The target is the chemotaxis protein CheD from Pseudomonas.

Target sequence: MRLHTLLGSCVALVFWDPKRLLGGMCHFMLPQRRRRPGAVLDGRYAVEALELMFADMYRAGVSPEQFRVGMFGGGHMFPEAQSGHQAHVGLQNLSAAQRLIQLNGLRCDVRHVGGWGYRNLVFEVGSGRLQLDHMDSLQSPGQ

Starting minibinder: DLLALVRAIEERLGEPFIGISVEKEDPETHKYNGPNGLLRFAEEKGKKASEITPEDLDEYIELYRKNPINVVLLRYPQ

All structures and binding outcomes here were computed, not measured.

The first design combined Glu15→Gln and Glu23→Asp in the binder's loops. Glu15 had no stable target contact, while Glu23 hydrogen-bonded to the backbone of the target's Met1 and Arg2. The pair was predicted to be tolerated, with no real change. The shorter Asp23 lost those side-chain bonds but kept its main-chain pairing with Arg2, which may have sufficed. The starting sequence remained the template, the best design so far.

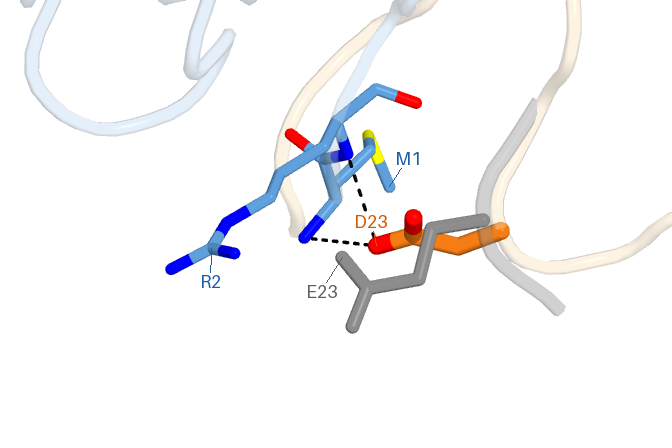
Glu23→Asp beside target Met1 and Arg2, with the old side chain gray, the new one orange and target residues blue. Dashes in these pictures mark polar contacts in a single prediction; the text counts only contacts that most of the models share.

Ile20→Arg came next, with Leu74→Lys. Ile20 lay in a loop against the target's Leu3, Met25 and His27, and Leu74, on the binder's strand, touched target Met1 and Val125. The prediction was severely damaging, and no reliable complex emerged. Both mutations put charges into largely nonpolar surroundings, probably at a high cost in lost hydration.

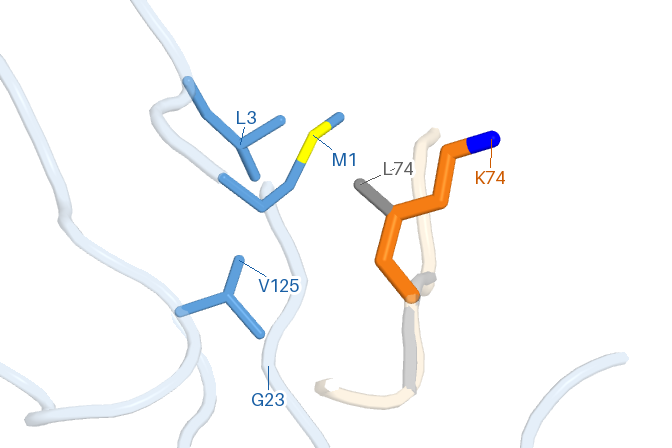
Leu74→Lys with target Met1, Leu3, Gly23 and Val125.

Asn70→Asp changed a loop residue that hydrogen-bonded to the backbone of target His27 and touched Gly43 and Arg44. It was predicted to be tolerated, without a gain, and was not kept. Asp70 lost the side-chain bond and the Arg44 contact and sat near the target's like-charged Asp42, but the surviving main-chain bond to His27 apparently mattered more.

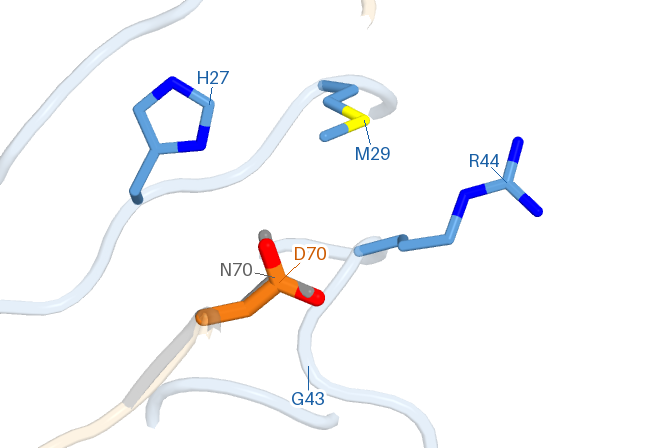
Asn70→Asp with target His27, Met29, Gly43 and Arg44.

Asn70→Thr and Leu74→Pro altered residues whose main chains paired with target His27 and Gly23, respectively. Together they were predicted to be very damaging, leaving the binding mode uncertain. Proline lacks the amide hydrogen used in strand pairing, so it was the likelier culprit, though neither mutation was tested alone.

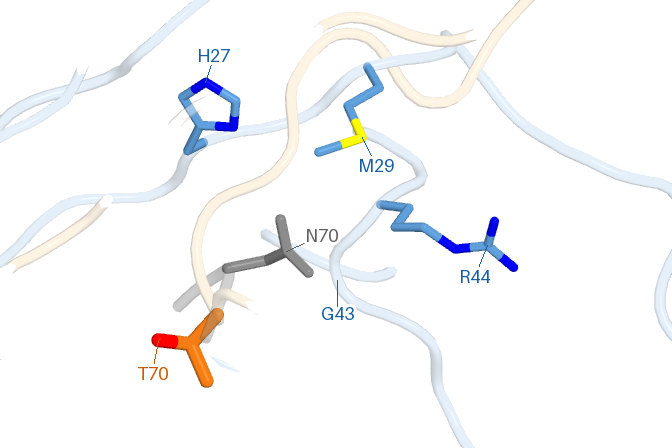
Asn70→Thr laid onto the template's pose, with target His27, Met29, Gly43 and Arg44.

The following design carried Glu10→Lys, Gly14→Pro, Leu74→Val and Gln78→Asn. Glu10, in the first helix, hydrogen-bonded to target Tyr118, Gly14 had no lasting contact, Leu74 reached target Met1 and Val125, and Gln78 touched target Leu21. This set was predicted to be damaging. Lys10 lost the hydrogen bond, Val74 no longer reached Met1, and the binder's Leu3 and Arg7 left Tyr118. Any of these losses could have contributed.

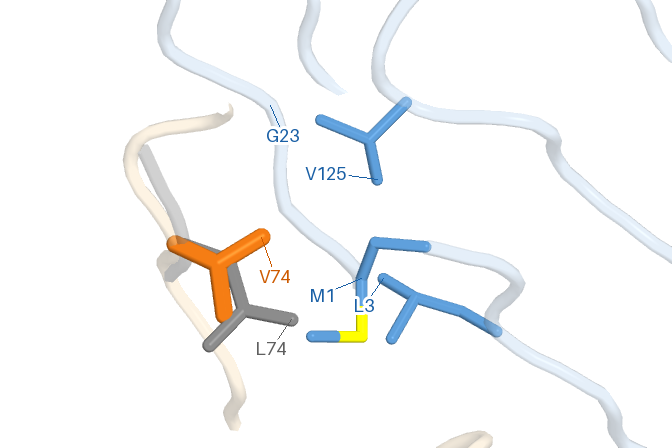
Leu74→Val with target Met1, Leu3, Gly23 and Val125.

In the second helix, Asn36→Leu replaced a residue that hydrogen-bonded to target His4. This was predicted to be advantageous, and the design became the template. Leu36 rested against His4, while the binder's Glu23 gained a contact and a hydrogen bond with the same histidine. Leucine probably offered the ring a nonpolar surface and left the polar role to Glu23.

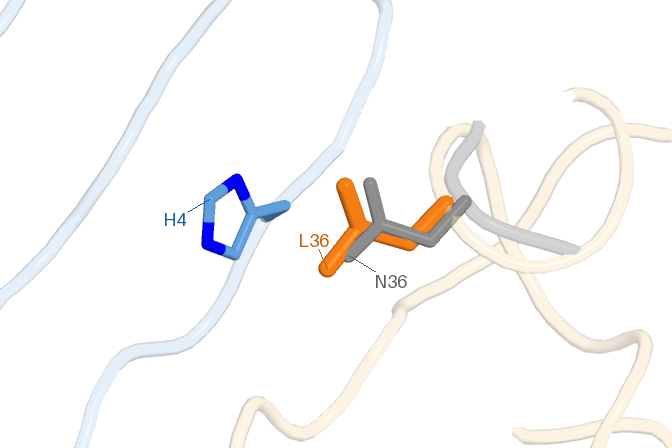
Asn36→Leu beside target His4.

Arg7→Tyr, Glu15→Trp, Ile20→Arg and Leu73→Gln were made together. In this template Arg7 and Glu15 formed salt bridges with target Asp136 and Arg44, respectively. Ile20 occupied its nonpolar site, and Leu73 nestled among target Met53, Met57 and Phe67. The combination was predicted to be highly damaging, with no trustworthy placement of the binder. Removing charge pairs and burying polar groups could both have hurt.

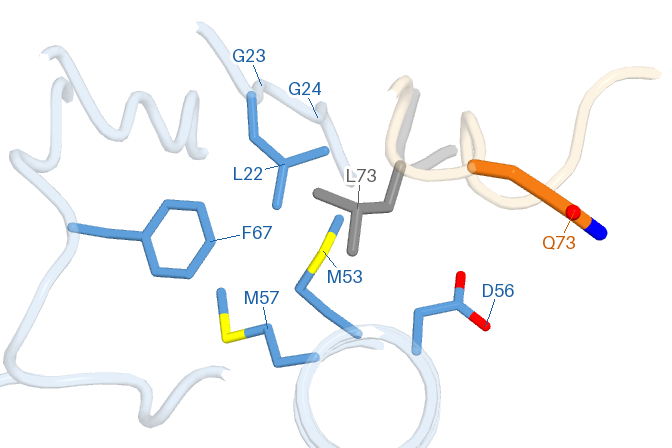
Leu73→Gln with target residues including Gly23, Met53, Asp56, Met57 and Phe67.

Ile20→Arg was then tested alone, at the site formed by target Leu3, Met25 and His27. It was predicted to be severely damaging, again without a reliable complex. A long, charged side chain seemingly could not fit this hydrophobic spot, which would be enough to explain both earlier designs containing it.

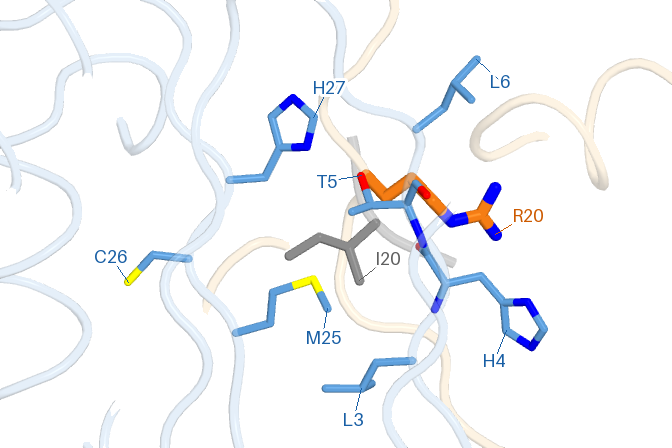
Ile20→Arg laid onto the template's pose, with target residues including Leu3, Met25 and His27.

Ile18→Ser and Tyr76→Ser shrank two loop residues. Ile18 touched target Leu6 and made a backbone hydrogen bond to His27, while Tyr76 lay against target Met1, Leu21 and Gly126. The pair was predicted to be advantageous and was carried forward. Ser18 touched His27, and Ser76 met Val125 while keeping the main-chain bond to Leu21. The binder's Ile20 and Pro35 gained contacts with target Cys26 and Leu6, respectively, so less bulk may have let the binder settle closer.

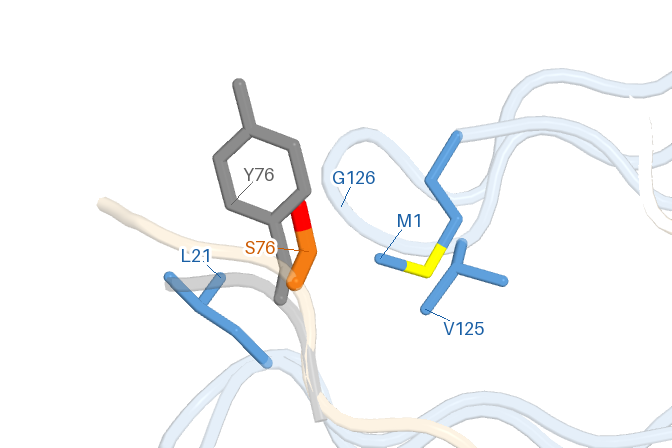
Tyr76→Ser with target Met1, Leu21, Val125 and Gly126.

Thr29→Ser affected a loop residue with no persistent target contact. It was predicted to be tolerated, making little difference, and the template stayed. Ser29 was also out of contact, and the binder's Gln78 left target Leu21 at no apparent cost.

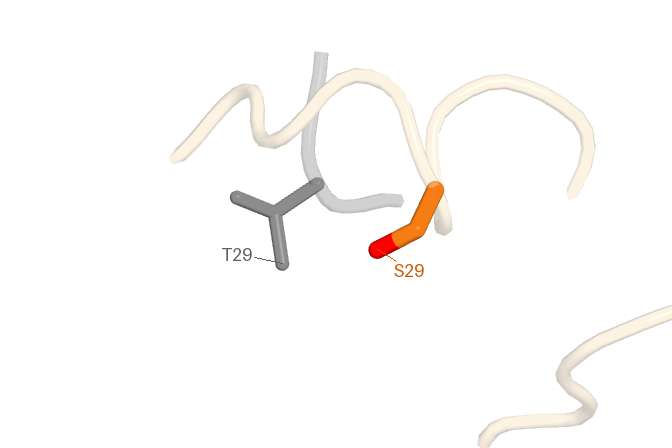
Thr29→Ser, with no target residue close enough to draw.

Glu25→Asp, at a loop position without stable contacts, was paired with Leu36→Glu, at the residue resting on target His4. The predicted effect was strongly damaging. Glu36 touched and hydrogen-bonded to His4, but the binder's Glu23 lost its packing there and Arg7 lost its salt bridge to target Asp136. Another acid near Glu23 may have been unfavorable, although Asp25 could share the blame.

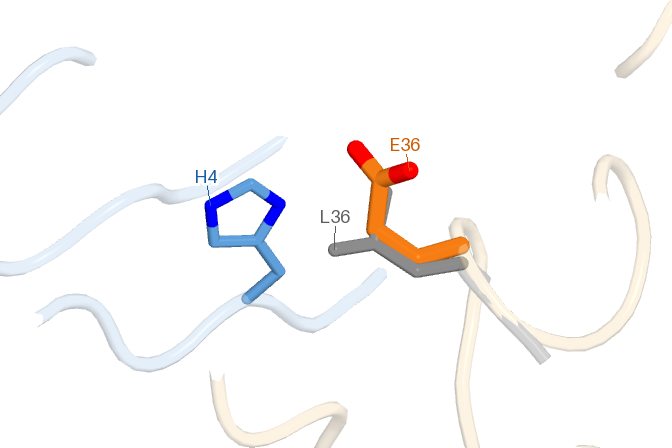
Leu36→Glu beside target His4.

Glu28→Ser, Lys31→Pro and Asn33→Ser in a loop were combined with Leu57→Ile in the third helix. None of the old residues held a steady target contact. The set was predicted to be advantageous and became the template. The new residues made no such contacts either, so the interface did not explain the gain. Proline may have stiffened the loop, but that is speculation.

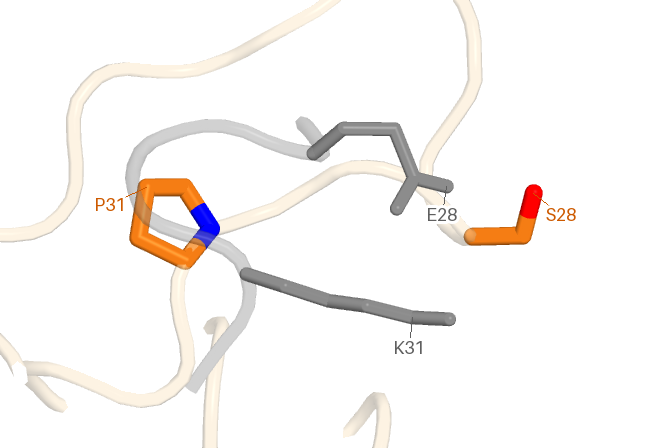
Glu28→Ser and Lys31→Pro, with the old binder laid onto the new pose and no target residue close enough to draw.

Phe17→Leu and Glu23→Lys followed. Phe17 leaned on target Leu6, and Glu23 now formed a salt bridge with target Arg2 besides its hydrogen bond to His4. This design came out as damaging in the prediction. Leu17 only grazed the target, and Lys23 lost both polar side-chain interactions, plausibly because a positive charge suited the neighboring arginine poorly.

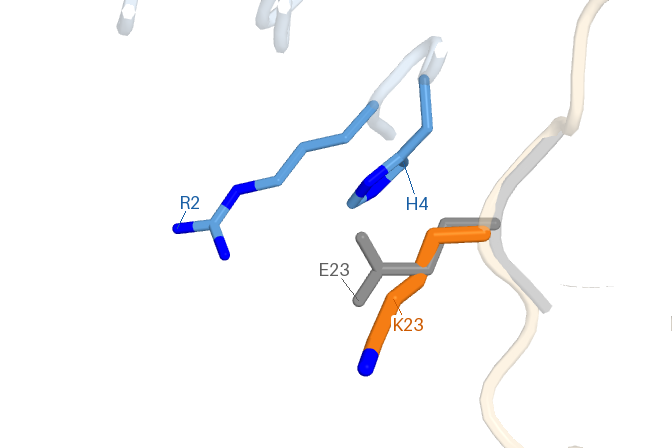
Glu23→Lys with target Arg2 and His4.

Arg75→Glu reversed the charge of a strand residue that hydrogen-bonded to the backbone of target Arg20 and touched Leu22. The mutation was predicted to be very damaging. Glu75 kept the Leu22 contact but lost the bond, probably because a carboxylate cannot donate a hydrogen to a backbone carbonyl.

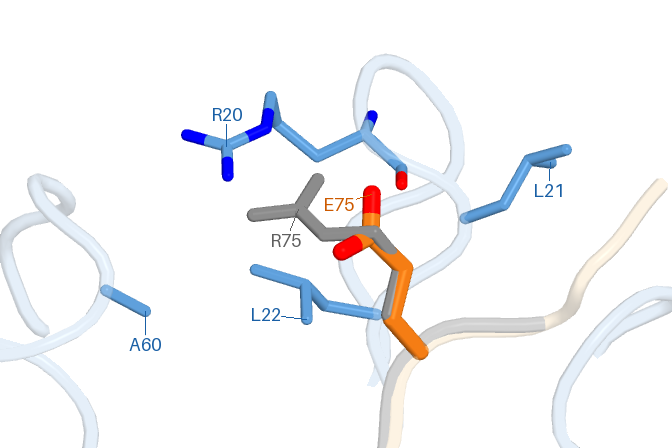
Arg75→Glu with target Arg20, Leu21, Leu22 and Ala60.

Gly19→Phe added a ring where the binder's loop backbone hydrogen-bonded to target Thr5 and His27. A strongly damaging effect was predicted. Phe19 reached target Met29, but its bond to His27 shifted to the binder's Ser18, and Glu15 and Pro35 lost contacts with target Met29 and Leu6, respectively. The loop apparently needed glycine's small size or flexibility.

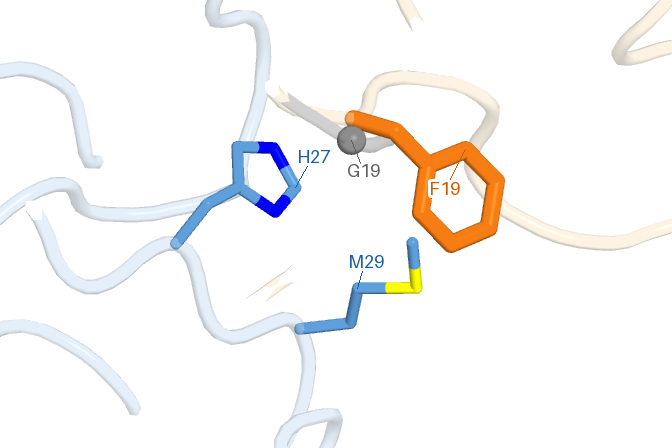
Gly19→Phe with target His27 and Met29.

Glu23→Asp returned on its own, shortening the side chain that linked target Arg2 and His4. Here it was predicted to be damaging. Asp23 kept the salt bridge but lost the hydrogen bond to His4. Glu23 had lacked that bond in the starting design, which may be why shortening it was tolerated then.

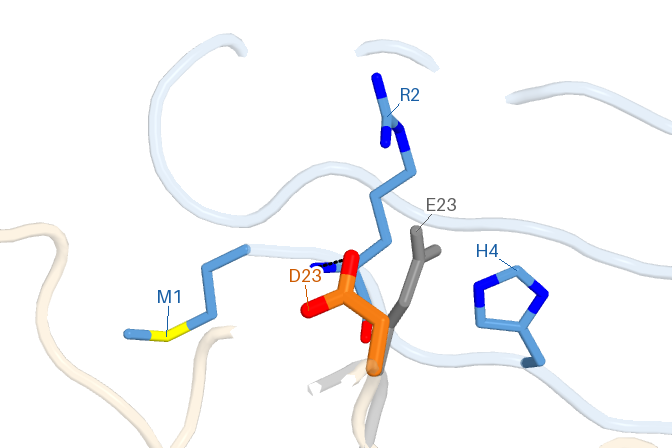
Glu23→Asp with target Met1, Arg2 and His4.

Pro35→Val was combined with Leu74→Val. Pro35, in the second helix, sat against target His4, Thr5 and Leu6, and Leu74 still touched target Met1 and Val125. The pair was predicted to be severely damaging and gave no dependable complex. An earlier design with Val74 had still docked, which cast suspicion on losing the proline without isolating it.

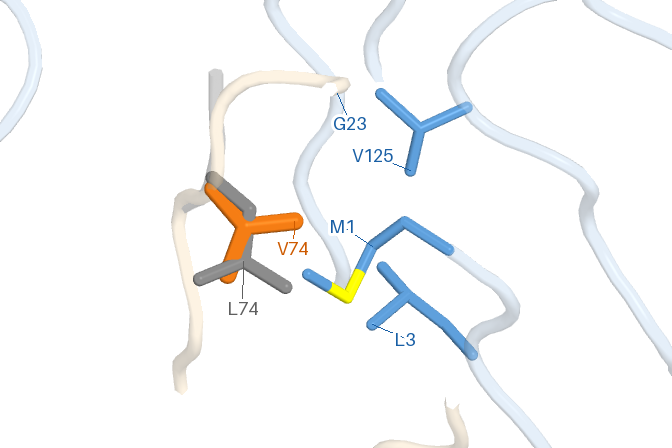
Leu74→Val with target Met1, Leu3, Gly23 and Val125.

Ser18→Gln and Ser76→Met enlarged the serines touching target His27 and Val125, respectively. The prediction classed this as damaging. Gln18 traded His27 for target Met29 and Arg44, and Met76 added a contact with target Met1. As with the original isoleucine and tyrosine, bulk at one or both positions seemed unhelpful.

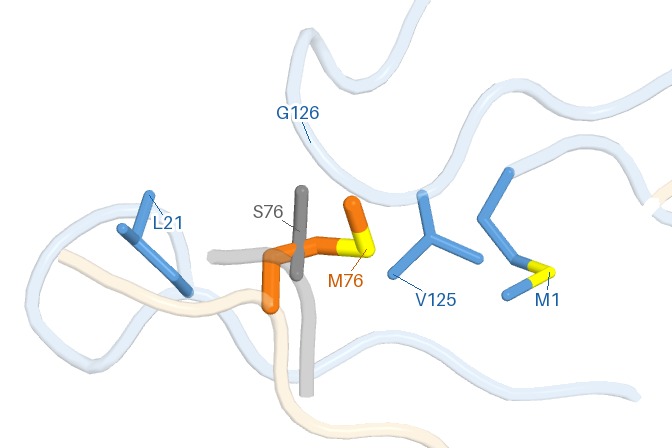
Ser76→Met with target Met1, Leu21, Val125 and Gly126.

Arg75→Pro again replaced the residue bonded to the backbone of target Arg20. It was predicted to be damaging, though less so than glutamate. Pro75 still touched target Leu22 but lost that bond, and the binder's Ser76 lost its main-chain pairing with target Leu21, suggesting a distorted strand end. Glutamate's heavier penalty may have reflected its charge.

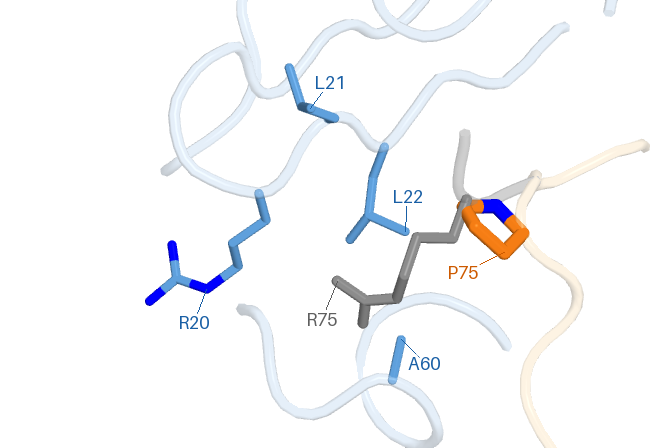
Arg75→Pro with target Arg20, Leu21, Leu22 and Ala60.

The best design carried Ile18→Ser, Glu28→Ser, Lys31→Pro, Asn33→Ser, Asn36→Leu, Leu57→Ile and Tyr76→Ser. It had a confidently modelled interface and was predicted to be far better than the start.

Final sequence: DLLALVRAIEERLGEPFSGISVEKEDPSTHPYSGPLGLLRFAEEKGKKASEITPEDIDEYIELYRKNPINVVLLRSPQ

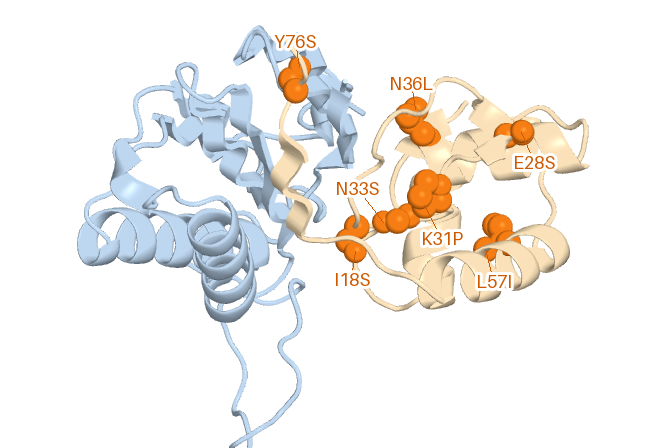
The final complex, with the target pale blue, the binder pale orange and side chains that differ from the start as orange spheres.

The predictions favor a binder that pairs its backbone with two target strands, using residues 19–23 along target Arg2 to Thr5 and residues 70–76 along target Leu21 to His27. They favor hydrophobic side chains at binder position 20 and, on evidence from combined mutations, at 73 and 74. Around target His4 and Arg2, the preferred binder residues are Leu36, probably Pro35, and a Glu23 long enough to reach both. Arg75 suits the target backbone at Arg20, glycine suits position 19, and the small serines at 18 and 76 did best as a pair. The binder's first helix covers target Tyr118, though its residues were never tested singly.

The models argue against charge in the hydrophobic sites, proline in the pairing strand, bulk at position 19 and an acid at 75, and probably against an acid at 36 or a positive charge at 23.